Biochemist: The target is a DUF1858 domain-containing protein from Bacillota: MKITKDMTIFETIRSHPKAIEVFKSFDMACSGCMAVMDETIEQGARRHGTDLDNLLDELNALFEQEGTV

The starting binder is a nanobody, numbered sequentially along its chain: EVQLVESGGGLVQAGGSLRLSCAASGFISRINMVDWYRQAPGKQRVVVASIFSSGFIMYSNSVKGRFTISRDNAKNTVYLQMNSLKPEDTAVYYCAAYALLRIGGDGIDYWGQGTQVTVSS

Here is the predicted structure of the unmutated complex.
């Protein structure tokens, strides 16, 4: 399964709980930053000023490490 | 197995507040997230708030700023504080727990019985 910019943050974390740590590393999971369930990864990255391409690369690396073998 | 019991529903006037509780028991150490869903008459069940095992929290746009999800780990209980209630918040509220069996794959949803919230104008 490939994570794309159009997936919601909710769907991403639900399918891959460790995605929370990637979002944290990009400052998208702070206590004062209430993520909205309907936000896509792209929308969340824009709201937080995050590099979307790097974020997607890190998220997809989780699936490659977890989804093989 | 995981068992969930909701409580705290009732009838309240618009602008009022209610606090829902979801008490969890069983093999709860494997739960990745706990959600509150609601189902209004004639509508599909939709998620309104989630709290992850990490403490990360998400809300739907419809309840953001009015509802607060929280967790008491000592009691294995998740709460939904509902403030500034509106008639459109009228629904059966369900607690759900999600246990991921395989990363990037299948998981198991556990559901409570639901608790009715009715907001009168």
């Amino acid at each position: 399964m490939k994570i794309t910019k159009d997936m919601t943050i909710f769907e991403t974390i639900r399918s891959h709980p460790k995605a929370i740590e990637v979002f944290k590393s990009f400052d998208m999971a702070c206590s004062g930053c209430m993520a909205v369930m309907d936000e896509t990864i792209e929308q969340g990255a824009r709201r937080h000023g995050t590099d979307l391409d790097n974020l997607l690369d890190e998220l997809n690396a989780l699936f490659e490490q977890e989804g093989t073998v | 197995e995981v068992q969930l019991v909701e409580s705290g529903g009732g009838l309240v006037q618009a602008g009022g507040s209610l606090r829902l509780s979801c008490a969890a028991s069983g093999f709860i150490s494997r739960i990745n997230m706990v959600d509150w869903y609601r189902q209004a008459p004639g509508k599909q069940r939709v998620v309104v708030a989630s709290i992850f095992s990490s403490g990360f929290i998400m809300y739907s746009n419809s309840v953001k700023g009015r509802f607060t999800i929280s967790r008491d780990n000592a009691k294995n209980t998740v709460y939904l504080q509902m403030n500034s209630l509106k008639p459109e918040d009228t629904a059966v509220y369900y607690c759900a727990a999600y246990a991921l069996l395989r990363i990037g794959g299948d998981g198991i949803d556990y559901w409570g019985q639901g608790t009715q919230v009715t907001v009168s104008s």

How does it sit?

Structural biologist: Its CDR2 lies along target strand Met34 to Val36, with Met58 against target Phe10 and Met37, while CDR1 and CDR3 meet the target's helical Arg14. All structures and binding outcomes here are computed, not measured.

Biochemist: The first round changes binder Asp35 to Ser in CDR1 and Phe52 to Tyr in CDR2. Keep or toss?

Structural biologist: Asp35 grazes target Phe10 and Arg14; Phe52 meets target Ile13 and Ile20. Predicted binding is unaffected, so the start remains our template, the design we build on. Ser35 still grazes Phe10, while Tyr52 has no lasting contact.

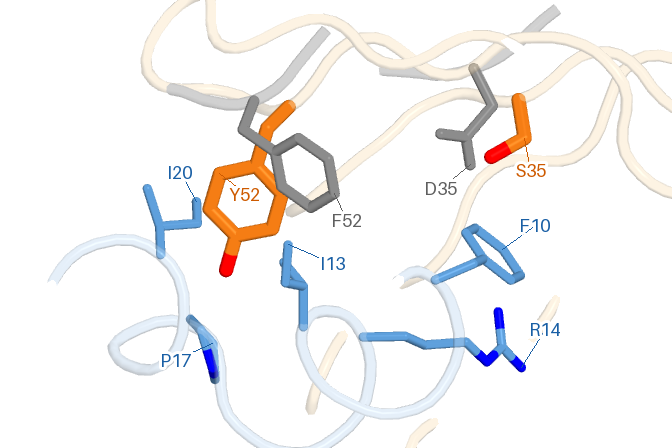
Phe52 to Tyr and Asp35 to Ser, old side chains gray and new orange, with target Phe10, Ile13 and Ile20 blue. Here and below, any dashes link polar atoms that lie close in one sampled model; only those that persist from model to model count as bonds in the text.

Biochemist: Do Tyr59 to Ala in CDR2 and Gly105 to Ala in CDR3 leave binding better or worse?

Structural biologist: Tyr59 touches target Met34 and hydrogen-bonds to Ala35 and Met37; Gly105 skims target Ser15. Predicted binding looks about equal. Ala59 keeps those contacts, probably because the bonds join backbones and need no ring.

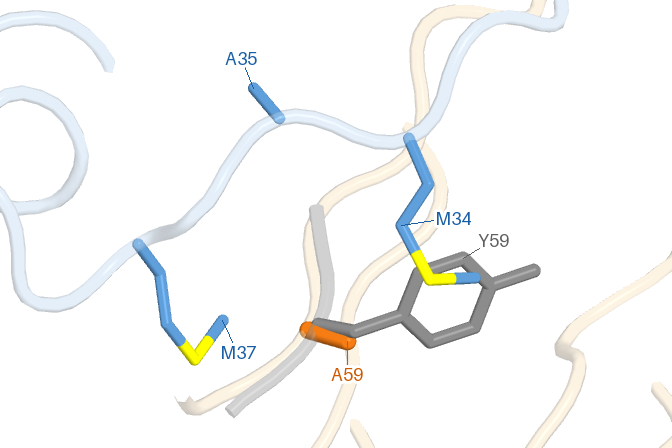
Tyr59 to Ala, with target Met34, Ala35 and Met37.

Biochemist: With Met58 to Ile and CDR3's Ile103 to His, would binding strengthen?

Structural biologist: Met58 covers target Phe10, Ala35 and Met37; Ile103 brushes target His16 and Glu66. Modelled binding stays about the same. His103 loses touch, while Ile58 keeps the patch and adds target Val36, apparently an adequate hydrophobic substitute.

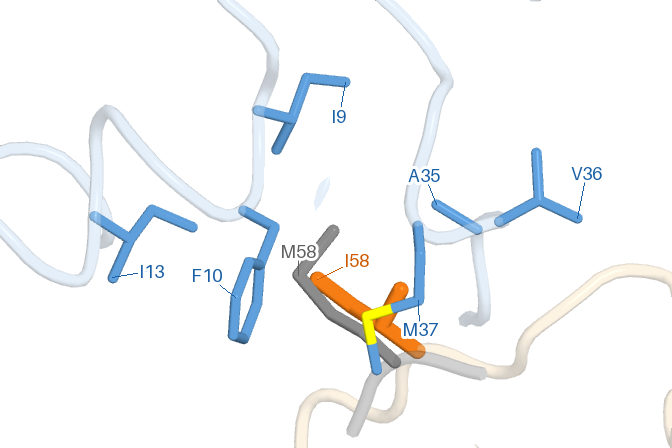
Met58 to Ile, with target Phe10, Val36 and Met37.

Biochemist: Suppose CDR3 takes Ala99 to Arg and Asp109 to Glu. An upgrade?

Structural biologist: Ala99 has no stable contact; Asp109 forms a salt bridge with target Arg14. Yes, a predicted upgrade, and our new template. Glu109 keeps the bridge, Arg99 finds no partner, and binder Asn61 gains a hydrogen bond to target Asp38. Glutamate's reach may help, but neither replacement is isolated.

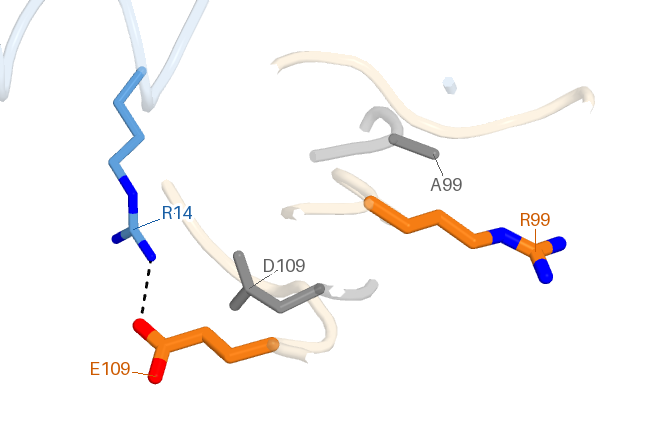
Asp109 to Glu and Ala99 to Arg, with target Arg14.

Biochemist: Do CDR2's Ser54 to Asp and CDR3's Ile103 to Leu improve on that?

Structural biologist: Ser54 grazes target Ile20; Ile103 now meets target His16, Phe63 and Val69 and bonds to Gly67's backbone. No, the prediction is roughly equal. Leu103 loses that bond, and Asp54 only skims target Lys24, probably too lightly for useful charge pairing.

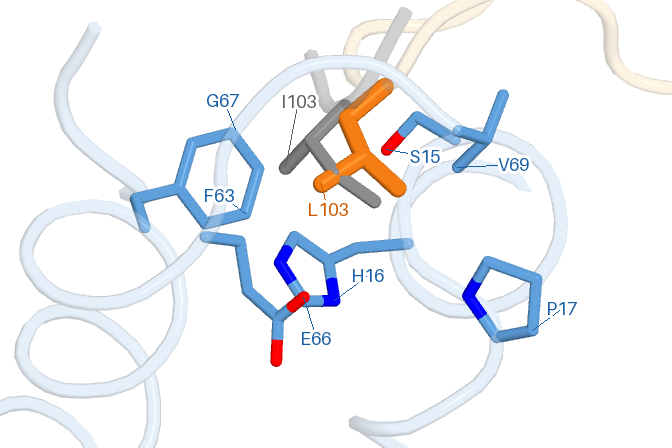
Ile103 to Leu, with target His16, Gly67 and Val69.

Biochemist: Tyr98 to Glu and Leu100 to Thr, in CDR3: keep or toss?

Structural biologist: Tyr98 rests against target Arg14, and Leu100 against target Pro17 and Val69. Toss; predicted binding worsens greatly. No reliable pose emerges, perhaps because both replacements remove nonpolar surface.

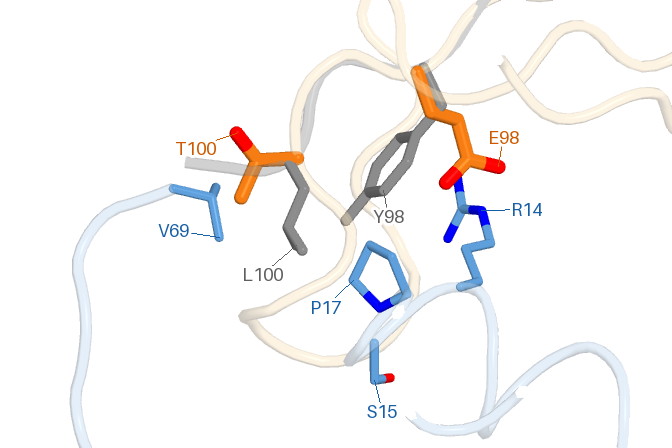
Tyr98 to Glu and Leu100 to Thr, overlaid on the template's pose, with target Arg14 and Pro17.

Biochemist: Are CDR2's Phe56 to Arg and Ile57 to Gly better or worse?

Structural biologist: Phe56 contacts target Ile20 and Ala29; Ile57 brushes target Ala35. Far worse, by prediction, with no trustworthy placement. Charge may suit that hydrophobic patch poorly, and glycine may loosen the backbone.

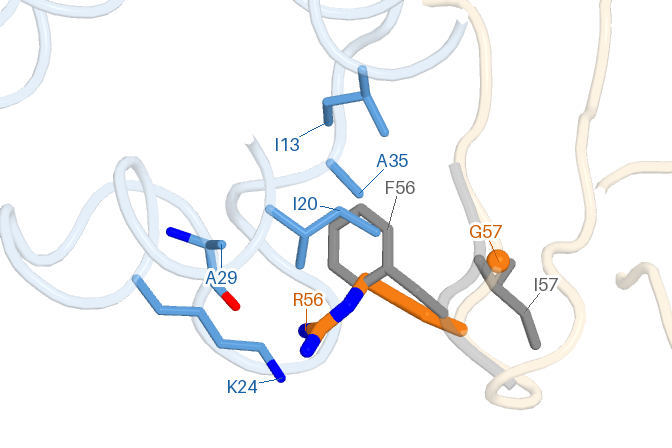
Phe56 to Arg and Ile57 to Gly, overlaid on the template's pose, with target Ile20, Ala29 and Ala35.

Biochemist: If the binder carried CDR2's Ser50 to Ile plus Ile103 to Tyr, would binding strengthen?

Structural biologist: Ser50 grazes target Phe10 and Met37; Ile103 meets target His16, Phe63, Gly67 and Val69. No, it is expected to weaken. Tyr103 retains Gly67 and Val69. Ile50 presses on Phe10 and Met37, but binder Val47 loses Phe10, suggesting crowding.

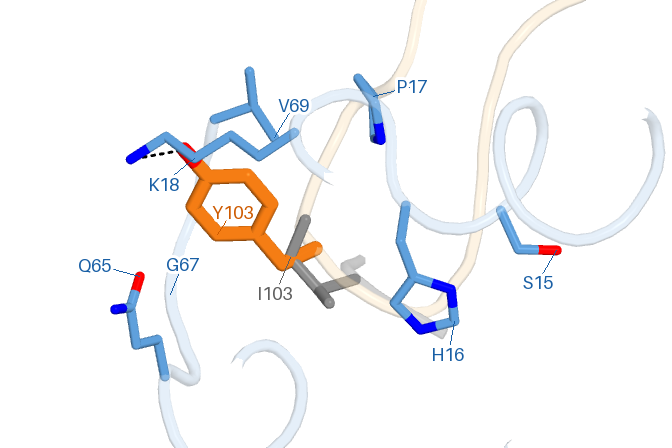
Ile103 to Tyr, with target His16, Gly67 and Val69.

Biochemist: Would Tyr59 to Leu alone be an upgrade?

Structural biologist: In this template, Tyr59 makes a backbone bond to target Met37. The prediction is more of a wash. Leu59 gains target Met34 but loses that bond, possibly an even trade.

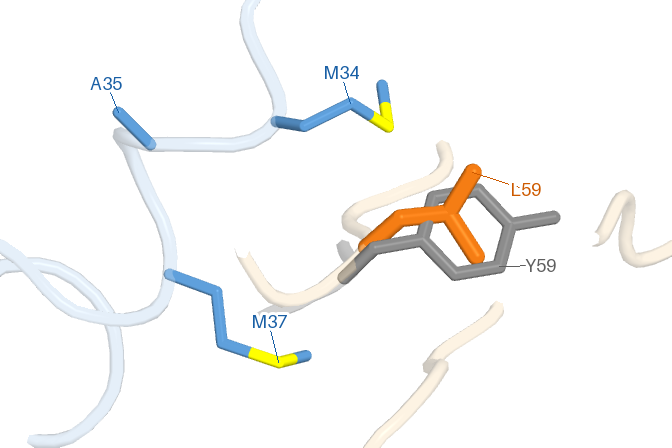
Tyr59 to Leu, with target Met34 and Met37.

Biochemist: Is Ser50 to Tyr with Tyr59 to Lys an improvement?

Structural biologist: Ser50 skims target Phe10 and Met37, and Tyr59 bonds to the latter. No, a predicted step backward. Lys59 engages target Met34 and Ala35. Tyr50 covers Phe10 and Met37, and the same neighboring contacts vanish as with Ile50, again suggesting excess bulk.

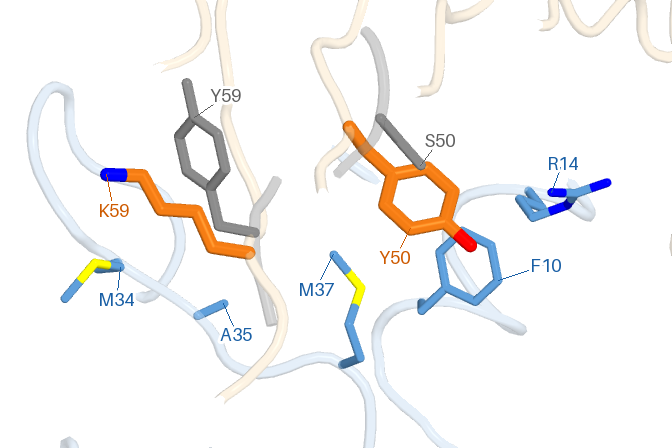
Ser50 to Tyr and Tyr59 to Lys, with target Phe10, Met34 and Met37.

Biochemist: Tyr59 to Trp with CDR3's Gly104 to Pro: keep or toss?

Structural biologist: The old residues make backbone bonds to target Met37 and Ser15, respectively. Toss; modelled binding worsens. Trp59 adds target Met34 and Val36, but the pose shifts and the Ser15 bond disappears, perhaps because proline is rigid and lacks an amide hydrogen.

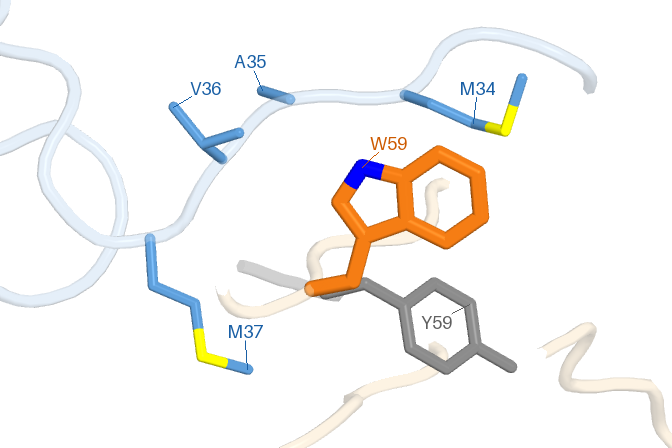
Tyr59 to Trp, with target Met34 and Val36.

Biochemist: Does Phe56 to Tyr leave binding better or worse?

Structural biologist: Phe56 lies against target Ile20 and Ala29. Predicted binding looks about equal. Tyr56 keeps both and adds target Ile13, so either ring seems to fit.

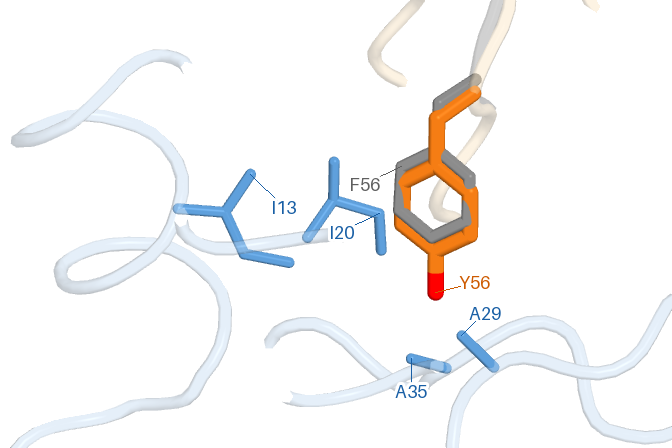
Phe56 to Tyr, with target Ile13, Ile20 and Ala29.

Biochemist: Would CDR1's Met33 to Ser together with Tyr59 to Leu strengthen binding?

Structural biologist: Met33 touches target Phe10 and Arg14; Tyr59 bonds to target Met37. Yes, it is predicted to strengthen, and both enter the template. Leu59 contacts target Met34 and makes backbone bonds to Ala35 and Met37. Ser33 only grazes Arg14, perhaps making room for the salt bridge binder Asp35 now forms there.

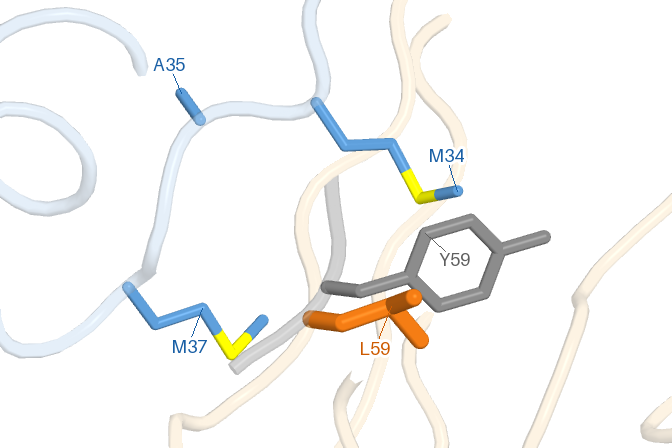
Tyr59 to Leu, with target Met34, Ala35 and Met37.

Biochemist: Suppose we swap Phe52 to Leu. An upgrade?

Structural biologist: Phe52 now reaches target Phe10, Ile13 and Arg14. No, a computed wash. Leu52 keeps only Ile13, and binder Asp35 loses its bridge; the contacts don't explain the tolerance.

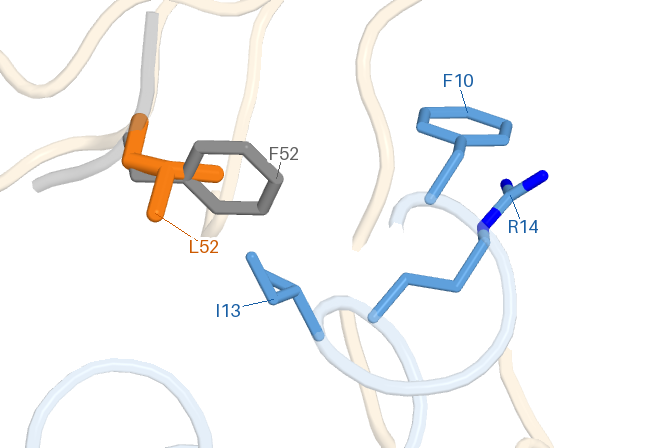
Phe52 to Leu, with target Phe10, Ile13 and Arg14.

Biochemist: Does Ile57 to Tyr improve on the template?

Structural biologist: Ile57 leans on target Met34. No, predicted binding is roughly equal. Tyr57 meets the same residue, so its ring apparently adds little.

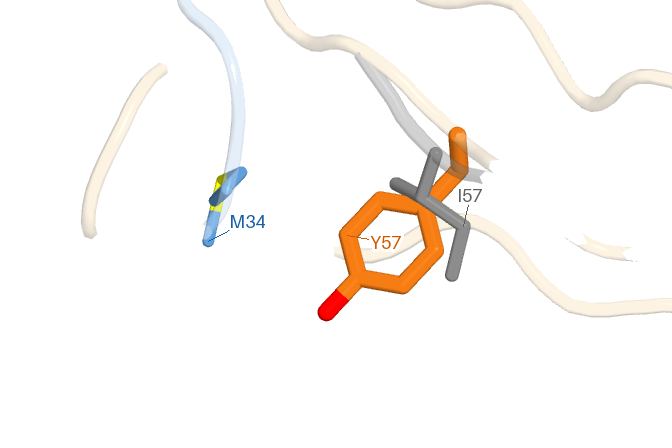
Ile57 to Tyr, with target Met34.

Biochemist: Tyr98 to Leu: keep or toss?

Structural biologist: Tyr98 lies against target Arg14 and hydrogen-bonds to its backbone. Keep; predicted binding improves, making this the template. Leu98 retains the packing without the bond, while binder Phe52 gains target Ile20, and Phe56 gains target Cys33 and Met34. A smaller hydrophobic residue may let CDR2 settle closer.

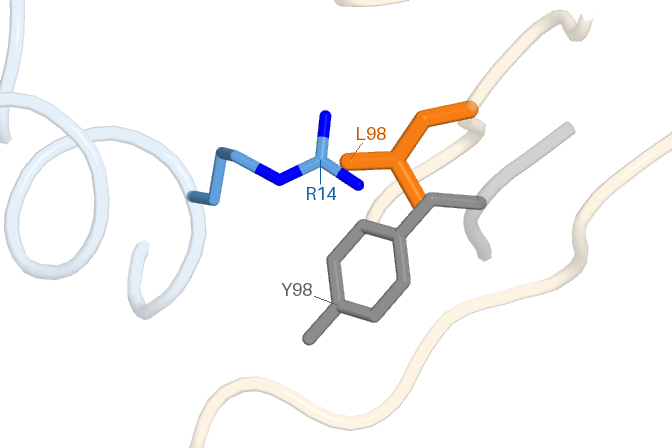
Tyr98 to Leu, with target Arg14.

Biochemist: Are Met58 to Leu and Gly105 to Gln better or worse?

Structural biologist: Met58 sits among target Ile9, Phe10, Ala35 and Met37; Gly105 brushes target Ser15. Much worse in the prediction, with no dependable pose. Since Ile58 and Ala105 are tolerated in earlier rounds, leucine's shape or glutamine's size may be responsible.

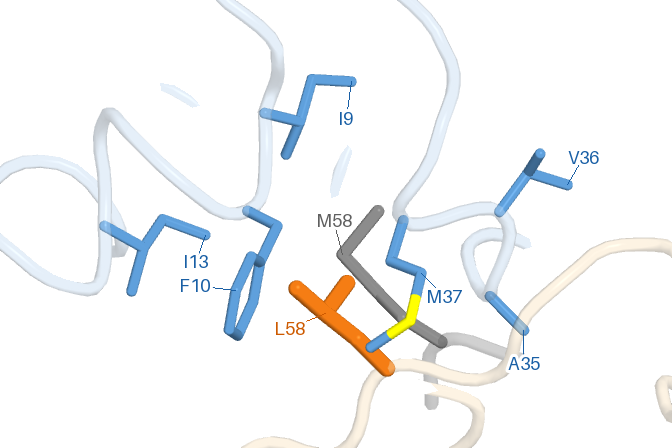
Met58 to Leu, with target Ile9, Phe10 and Met37.

Biochemist: If the binder carried Leu59 to Tyr, would binding strengthen?

Structural biologist: Leu59 touches target Met34 and bonds to Ala35 and Met37. No, it is expected to weaken. Tyr59 keeps the bonds, but both it and binder Phe56 lose Met34. Leucine's advantage seems to depend on context, since the two tie in an earlier template.

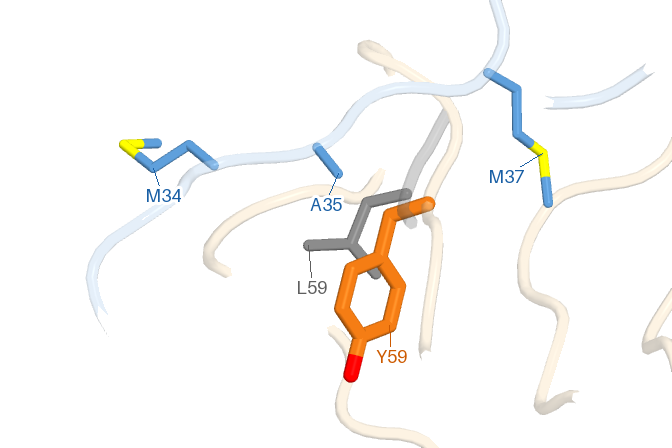
Leu59 to Tyr, with target Met34, Ala35 and Met37.

Biochemist: Which design is best overall?

Structural biologist: The one carrying Met33 to Ser, Tyr59 to Leu, Tyr98 to Leu, Ala99 to Arg and Asp109 to Glu: EVQLVESGGGLVQAGGSLRLSCAASGFISRINSVDWYRQAPGKQRVVVASIFSSGFIMLSNSVKGRFTISRDNAKNTVYLQMNSLKPEDTAVYYCAALRLLRIGGDGIEYWGQGTQVTVSS

It is predicted to bind far better than the start, with moderate confidence in its interface.

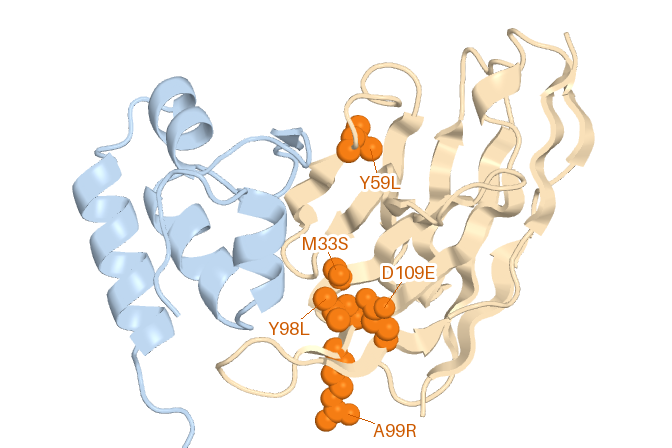
The final complex, target pale blue and binder pale orange, with changed side chains as orange spheres.

Biochemist: What does this target want from a binder?

Structural biologist: The predictions favor backbone pairing from binder positions 57 and 59 along target Cys33 to Met37, with Leu59 against Met34. They favor an aromatic ring at binder 56 and methionine, or possibly isoleucine, at 58 for the hydrophobic surface around target Phe10 and Ile20. Around target Arg14, they favor the binder's acidic Asp35 and Glu109, small Ser33, and nonpolar Leu98 and Leu100.

They argue against bulk at binder 50, charge at 56 or 98, Gly57, Thr100, Pro104, and Leu58 with Gln105, though each warning comes from paired replacements, leaving individual blame uncertain.